A lone phenylalanine, set in a loop between a proline and an aspartate, marks this site on a DUF6508 domain-containing protein from Rhodococcus.

The target: MVTVRDDAPFQAVLDAMTPRDWEELRKLLQRIDDHGAPFAPRPESSTVSDAADARAYPMGGPIVDEAMTFLYDREFIVPFDWPAWDGKAAVEQGDLEAIGSGTAEDCLRYLTVIGRADRLMTGFIVSAFDRRLVQTALHRLLEIMGGDR

The starting binder, a nanobody: QVQLQESGGGLVQPGSSLRLSCAASGFTFSDYIMHWVRQAPGKGPEWVSIILPKRGAANYATSVKGRFSISRDNPSKTLYLQMNSLRPEDSAVYYCARAKDKGRPIYLSDLSSVYRGQGTQVTVSS

Folding the sequences together gives this model.
């Protein structure tokens, strides 16, 4: 019996990526690395004090927005039972060694956990960039999928 | 209301081909990942294939890879499964499926998590 933890949905996402898509991701990741932390733009103190709805959602800067747009457009945020997935601990603990040594499908799982956790913990995506969680998963993914070096 | 209606099953000989269809209504079809699932008599549900909504990326259970092809036509809200080189072990009721809530996973062990149709019977026998 196939379960939600089966690799098939993640393999479908990876199979849909063209050589142009991989090159676009590689260039985007280079720009993310060049930007470096912090990824949140500094809120103006008057902006914080003037926020009528008291939003607690720090927005990432343009590079974070671009990266997340790419990930959603290529469907890297894939529904699966991430609360039951043991690997989510690596994201929660910021374990870059674990994230950087996973399979291509696990890289997509890590990215999915990050995107989904933001719905539960406001600002999690920006924090994930600052902690290099996203970059580490993407670097690992490119290493695996570009293995024809 | 979400409705899914499978068709195209039948009784065929081993090695034959069949094309299943699934007519969808009551939701924005082009927003959803779609699946084919099958259930043989006396067995639990088995996942067959997935297709993503935007790029049409697809994947398959190992038992059908290379023989089955999933596709979708978003304007007509129709999902397809082309089944080639059919074997007796492919005999099952075939269902198209989607998650009950967009953004939630489906679990084959919990069919209450999915919408599916009545199914279409495929029987492969000499």
């Amino acid at each position: 019996m196939v379960t939600v933890r089966d690799d098939a949905p993640f393999q479908a996402v990876l199979d849909a990526m063209t050589p142009r898509d991989w090159e676009e991701l590689r260039k985007l990741l280079q720009r993310i690395d060049d930007h470096g932390a912090p990824f949140a733009p500094r809120p103006e103190s008057s902006t914080v004090s003037d926020a009528a709805d008291a939003r607690a959602y720090p927005m990432g800067g343009p590079i974070v927005d671009e990266a997340m747009t790419f990930l959603y457009d290529r469907e890297f945020i894939v529904p699966f039972d991430w609360p039951a997935w043991d690997g989510k601990a690596a994201v929660e603990q910021g374990d870059l060694e674990a994230i950087g040594s996973g399979t291509a499908e696990d890289c997509l799982r890590y990215l999915t956990v990050i995107g989904r956790a933001d719905r539960l913990m406001t600002g999690f995506i920006v924090s994930a960039f600052d902690r290099r969680l996203v970059q580490t998963a993407l670097h690992r993914l490119l290493e695996i999928m570009g293995g024809d070096r | 209301q979400v409705q899914l209606q499978e068709s195209g099953g039948g009784l065929v000989q081993p090695g034959s081909s069949l094309r299943l269809s699934c007519a969808a209504s009551g939701f924005t079809f082009s927003d959803y990942i779609m699946h084919w699932v099958r259930q043989a008599p006396g067995k639990g549900p088995e996942w067959v294939s997935i297709i993503l909504p935007k790029r049409g990326a697809a994947n398959y259970a190992t038992s059908v890879k290379g023989r089955f092809s999933i596709s979708r036509d978003n304007p007509s809200k129709t999902l397809y499964l082309q089944m080639n080189s059919l074997r007796p072990e492919d005999s099952a009721v075939y269902y198209c499926a989607r998650a009950k809530d967009k953004g939630r996973p489906i679990y084959l062990s919990d069919l209450s998590s999915v919408y599916r149709g009545q199914g279409t019977q495929v029987t492969v026998s000499s």

All structures and outcomes here are computed, not measured. Numbering is sequential along each chain, and residues are the binder's unless assigned to the target. Each variant is built on and compared with the working design, the best so far.

Problem: Do p.Pro53Arg, p.Lys54Tyr and p.Arg55Tyr in CDR2 destabilize the complex?

Solution: Yes, predicted stability falls. Arg55 originally forms a salt bridge with target Asp21, which tyrosine cannot replace. That may matter, but the variant has no reliable pose to inspect.

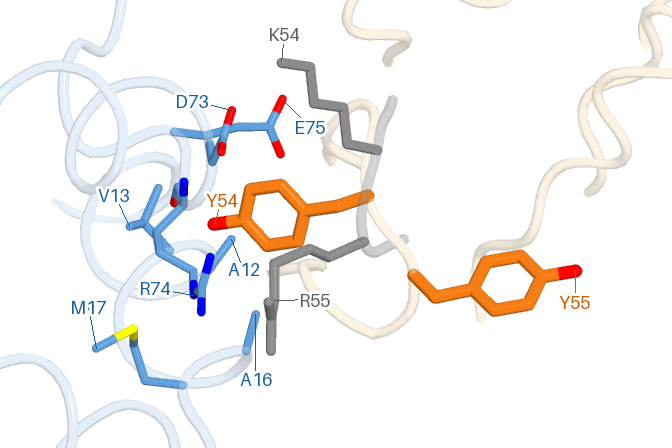
Mutations p.Lys54Tyr and p.Arg55Tyr are overlaid on the earlier pose near target Arg74 and Glu75, with old side chains gray, new ones orange and target residues blue. Dashes in these pictures mark polar contacts in a single prediction; a bond that most other predictions lack is treated as absent in the text.

Problem: Should we worry that p.Ala57Phe and p.Pro105Val might spoil binding?

Solution: Yes, binding is predicted to worsen. Ala57 rests against helical target Ala12, while Pro105 in CDR3 grazes target Asp81. Phenylalanine may crowd the helix, though the new pose is uncertain.

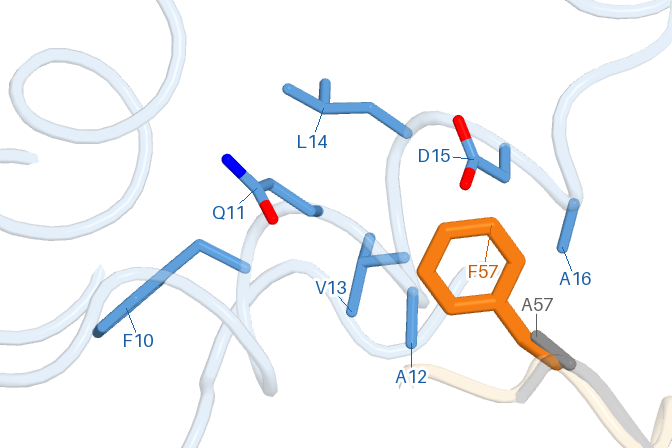
Mutation p.Ala57Phe is overlaid on the earlier pose near target Ala12.

Problem: Do p.Arg55Phe and p.Pro105Arg strengthen binding?

Solution: No, modelled binding weakens, with no dependable pose. Losing the charge that pairs with target Asp21 is again a possible cause.

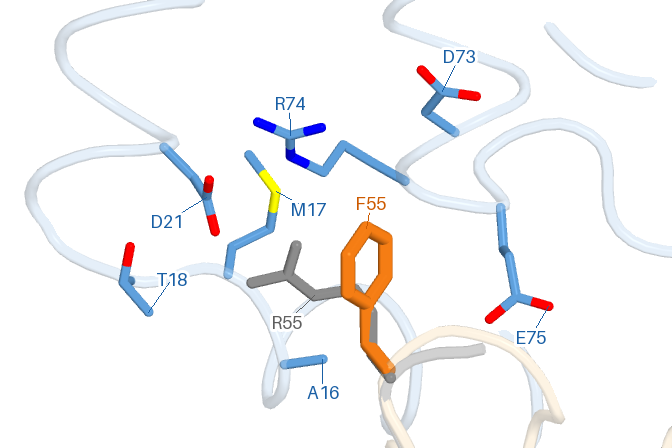
Mutation p.Arg55Phe is overlaid on the earlier pose near target Asp21.

Problem: Do p.Ala58Thr and p.Ile106Pro make the association less stable?

Solution: Yes, it is predicted to be less stable. Ala58 only brushes target Ala12 and Asp15, and Ile106 target Val4. These faint contacts and an unresolved pose leave the loss unexplained.

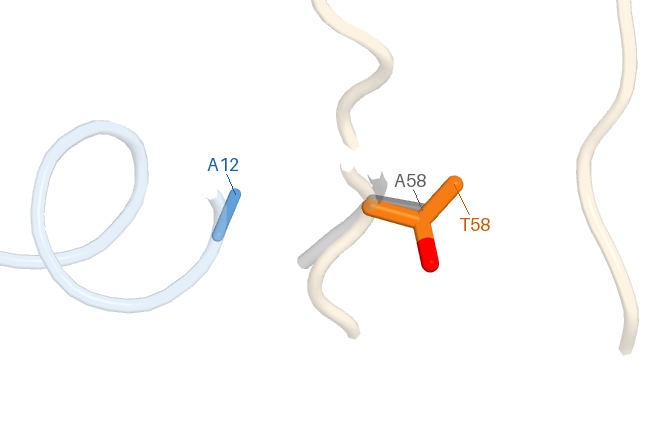
Mutation p.Ala58Thr appears beside target Ala12.

Problem: Might p.Arg104Glu and p.Pro105Glu in CDR3 wreck binding?

Solution: No, predicted binding improves greatly. Arg104 has no steady partner, whereas Glu104 forms salt bridges with target Arg116 and Arg119. Glu105 lies against target Pro79 and Phe80, hydrogen-bonding to the latter's backbone. Matching the target's positive charge plausibly helps, though neither mutation is tested alone. Both enter the working design.

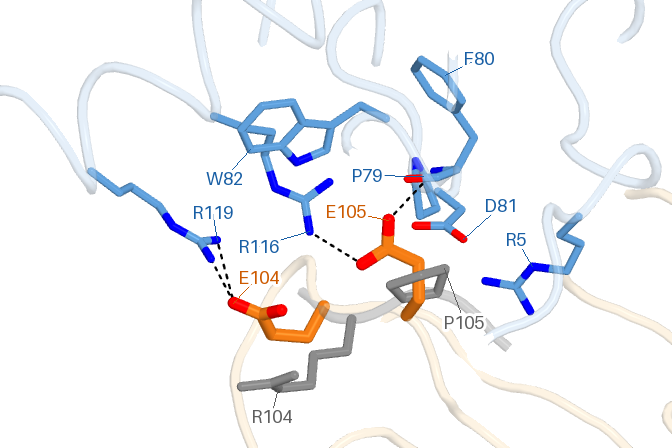
Mutations p.Arg104Glu and p.Pro105Glu appear with target Phe80, Arg116 and Arg119.

Problem: Do p.Gly103Tyr and p.Ser109Gly tighten binding?

Solution: No, predicted binding weakens. Tyr103 keeps the backbone hydrogen bond to target Arg116 and reaches target Tyr72, but position 109 loses its light touch on target Met1. Ile50 also leaves target Pro9, and Glu105 loses its bond to target Phe80. These losses may outweigh the added packing.

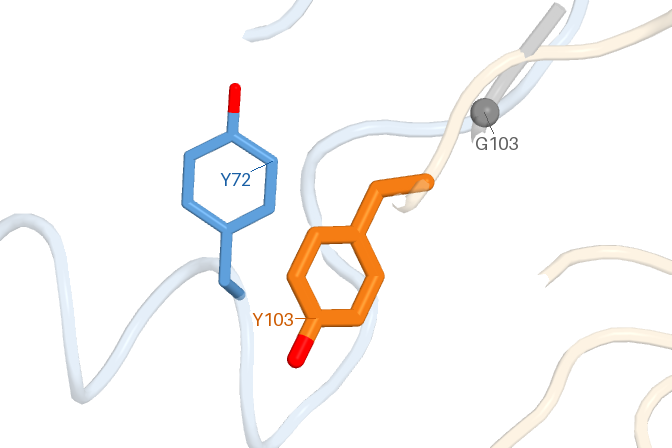
Mutation p.Gly103Tyr is shown with target Tyr72.

Problem: Does p.Gly103Tyr with p.Glu105Pro destabilize the association?

Solution: No, computed stability rises, and both are carried forward. Tyr103 now lies against target Arg116 and Arg119, plausibly because aromatic rings suit arginine's flat, charged group. The restored Pro105 touches target Phe80 without the hydrogen bond, while framework Trp47 and Ile106 gain contact with target Val4. The tyrosine's value seems to depend on its neighbors.

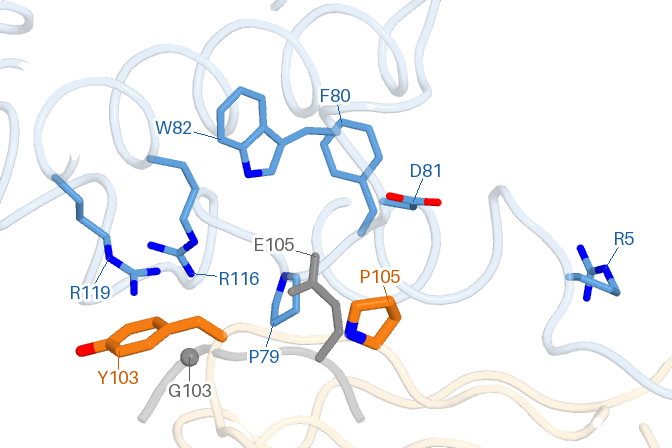
Mutations p.Gly103Tyr and p.Glu105Pro appear with target Phe80, Arg116 and Arg119.

Problem: Are p.Arg55Phe and p.Ile106Tyr cause for concern?

Solution: Yes, binding is predicted to worsen sharply. Phe55 lies along target Asp73, Arg74 and Glu75 but gives up the salt bridge to target Asp21 and the hydrogen bond to target Ala16. Position 106 trades target Val4 for target Ala8 and Pro79, and the pose shifts. Aromatic packing seems a poor substitute for the lost contacts.

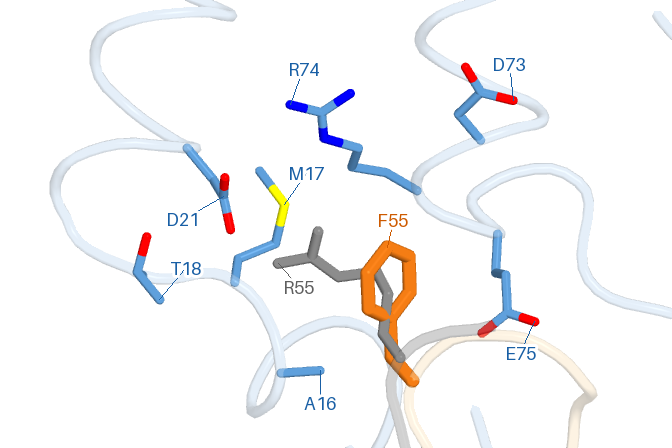
Mutation p.Arg55Phe is shown with target Asp21, Arg74 and Glu75.

Problem: Do p.Glu104Gln, p.Ile106Thr and p.Ser109Gly strengthen binding?

Solution: Yes, predicted binding strengthens, and all three join the working design. By this stage Glu104 merely grazes target Pro79, whereas Gln104 hydrogen-bonds to target Asp81, an acid likely to prefer a neutral amide. Thr106 keeps target Val4 and adds target Pro9. Gly109 makes a backbone-to-backbone hydrogen bond with target Val2, perhaps helped by glycine's flexibility. Their contributions cannot be separated.

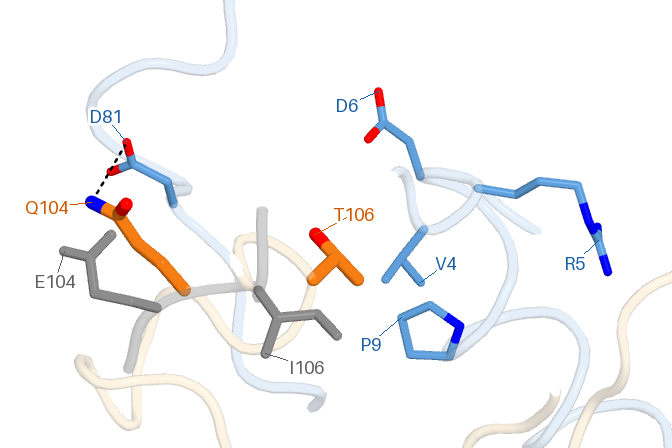
Mutations p.Glu104Gln and p.Ile106Thr appear near target Val4, Pro9 and Asp81, with the old binder overlaid on the new pose.

Problem: Do p.Pro53Arg and p.Ala57His loosen the complex?

Solution: Yes, predicted stability drops steeply. Pro53 skims target Glu75, and Ala57 sits on target Ala12. Larger residues may not fit, but no trustworthy pose confirms this.

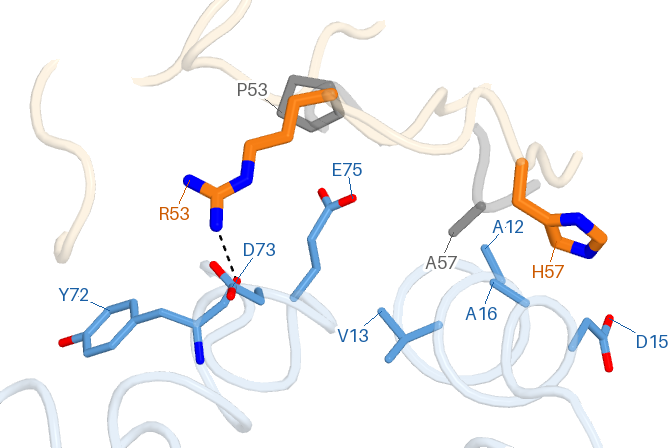
Mutations p.Pro53Arg and p.Ala57His appear with target Ala12 and Glu75.

Problem: Should p.Pro53Ala and p.Asn59Asp worry us?

Solution: Yes, predicted binding is far worse. Ala53 gains a backbone hydrogen bond to target Glu75, but Asp59 touches target Pro9 in place of asparagine's hydrogen bonds to target Arg5 and Asp15. Aspartate lacks the amide donor and may be repelled by target Asp15.

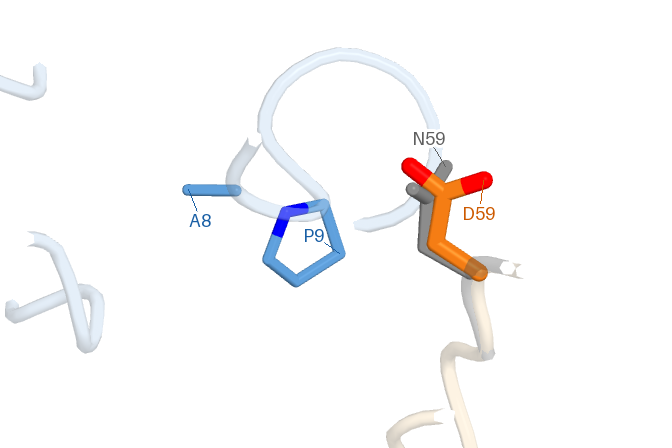
Mutation p.Asn59Asp appears near target Ala8 and Pro9, with the old binder overlaid on the new pose.

Problem: Do p.Leu52Tyr, p.Asp110Glu and p.Leu111Glu improve binding?

Solution: No, modelled binding is much weaker. Beforehand, Leu52 contacts target Pro9 and Glu75, Asp110 hydrogen-bonds to the backbone of target Met1, and Leu111 brushes target Val2. Added bulk or charge could disturb these, but the variant cannot be placed reliably.

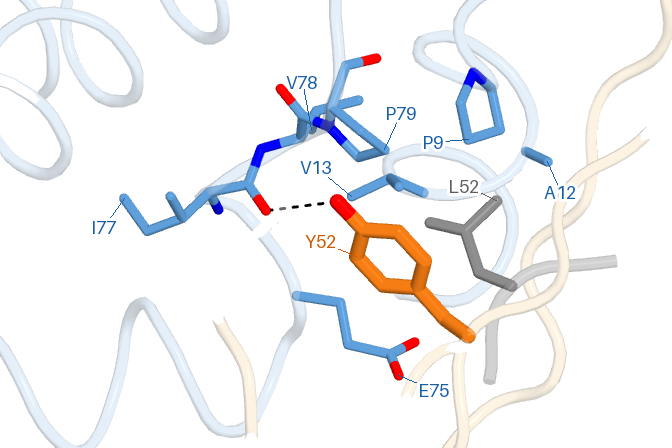
Mutation p.Leu52Tyr is shown with target Pro9 and Glu75.

Problem: Do p.Ala58Thr, p.Thr106Pro and p.Ser112Gly make the association less stable?

Solution: Yes, much less stable in the prediction, with no clear pose. Ala58 and Ser112 offer little or no contact, while Thr106 meets target Val4 and Pro9. Proline might distort CDR3, but both variants containing Pro106 also carry Thr58.

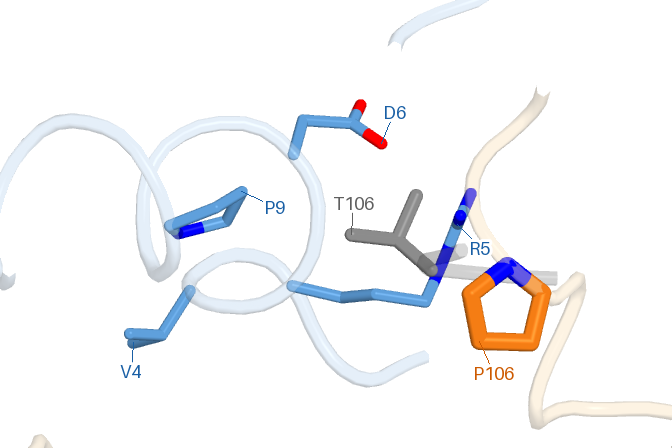
Mutation p.Thr106Pro is shown with target Val4 and Pro9.

Problem: Could p.Ile50Gln, p.Tyr103Arg and p.Gly109Ala damage binding?

Solution: Yes, predicted binding suffers badly. With the pose uncertain, causes are conjecture: Gln50 brings polarity to target Ala8 and Pro9, Arg103 puts like charge near target Arg116, and Ala109 may hinder the backbone bond to target Val2.

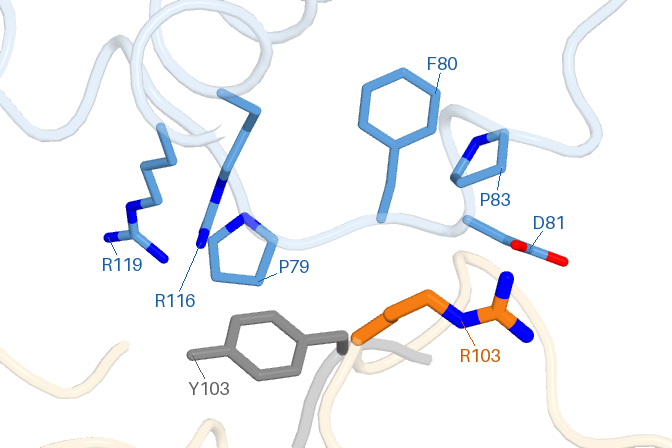
Mutation p.Tyr103Arg appears with target Arg116 and Arg119.

Problem: Do p.Leu108Asn and p.Leu111Glu strengthen binding?

Solution: No, computed binding is far weaker. Leu108 nestles against target Val2 and Val4, which Asn108 scarcely reaches. Glu111 finds no steady partner, and Val37 and Thr106 lose packing too. Polar replacements seem ill suited to this greasy stretch.

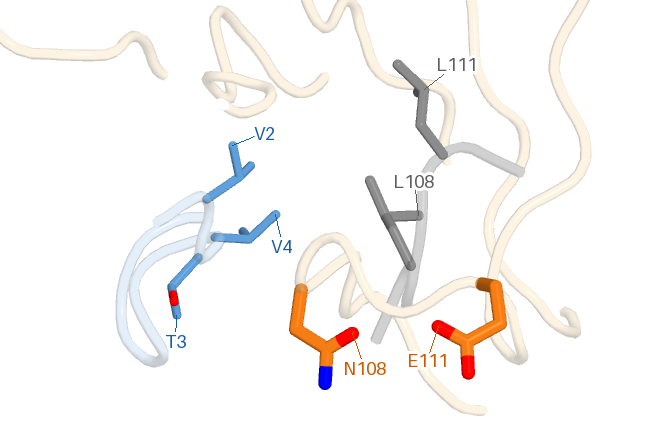
Mutations p.Leu108Asn and p.Leu111Glu appear near target Val2 and Val4, with the old binder overlaid on the new pose.

Problem: Do p.Lys102Val and p.Leu108Val destabilize the complex?

Solution: Yes, predicted stability falls greatly. Position 102 loses only a glancing contact with target Pro79, but Val108 loses target Val2 and just grazes target Val4. Leucine's reach probably matters as well as its hydrophobicity.

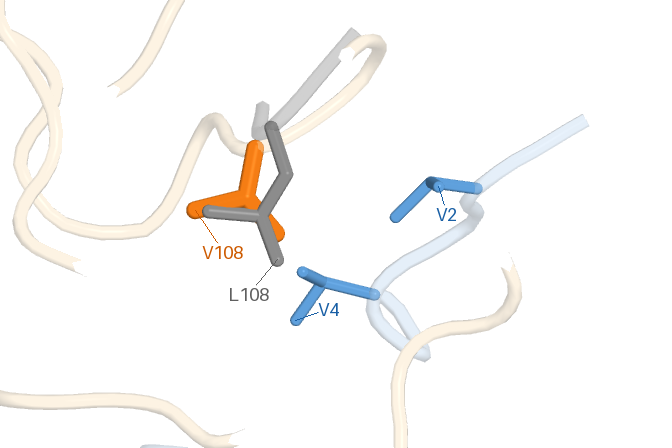
Mutation p.Leu108Val is shown with target Val2 and Val4.

The best design carries p.Gly103Tyr, p.Arg104Gln, p.Ile106Thr and p.Ser109Gly. Its interface is confidently modelled, and its predicted binding is far better than the starting nanobody's.

Its sequence: QVQLQESGGGLVQPGSSLRLSCAASGFTFSDYIMHWVRQAPGKGPEWVSIILPKRGAANYATSVKGRFSISRDNPSKTLYLQMNSLRPEDSAVYYCARAKDKYQPTYLGDLSSVYRGQGTQVTVSS

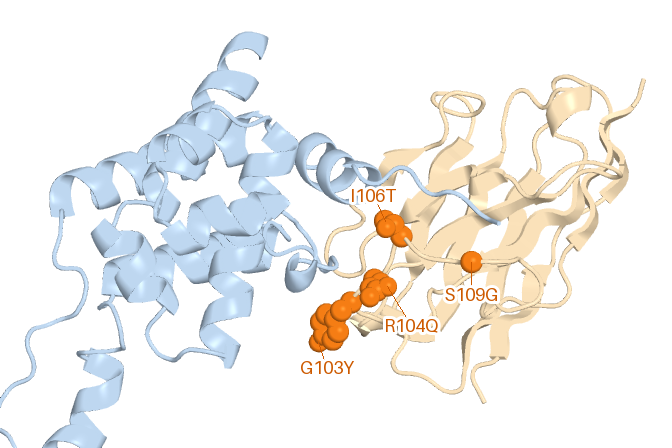
The whole complex shows the target in pale blue and the binder in pale orange, with changed side chains as orange spheres.

The predictions favor a hydrophobic cradle for target Val2 and Val4, built from Leu108 and framework Val37, Pro45 and Trp47, with Thr106 alongside and Gly109 pairing with the target's backbone. Elsewhere in CDR3, they favor aromatic Tyr103 against target Arg116, Pro105 against target Pro79, and the Gln104 amide at target Asp81. These are best treated as combinations, since Tyr103 and Gly109 also occur in a losing variant.

In CDR2, they favor keeping positive Arg55 for target Asp21, the Asn59 amide for target Arg5 and Asp15, small Ala57 against the helix, and aliphatic Ile50 and Leu52 on target Pro9. Judging from grouped mutations, the things to avoid are aromatics at binder position 55, bulk at 57, acid at 59, proline at 106, and shorter or polar side chains at 108.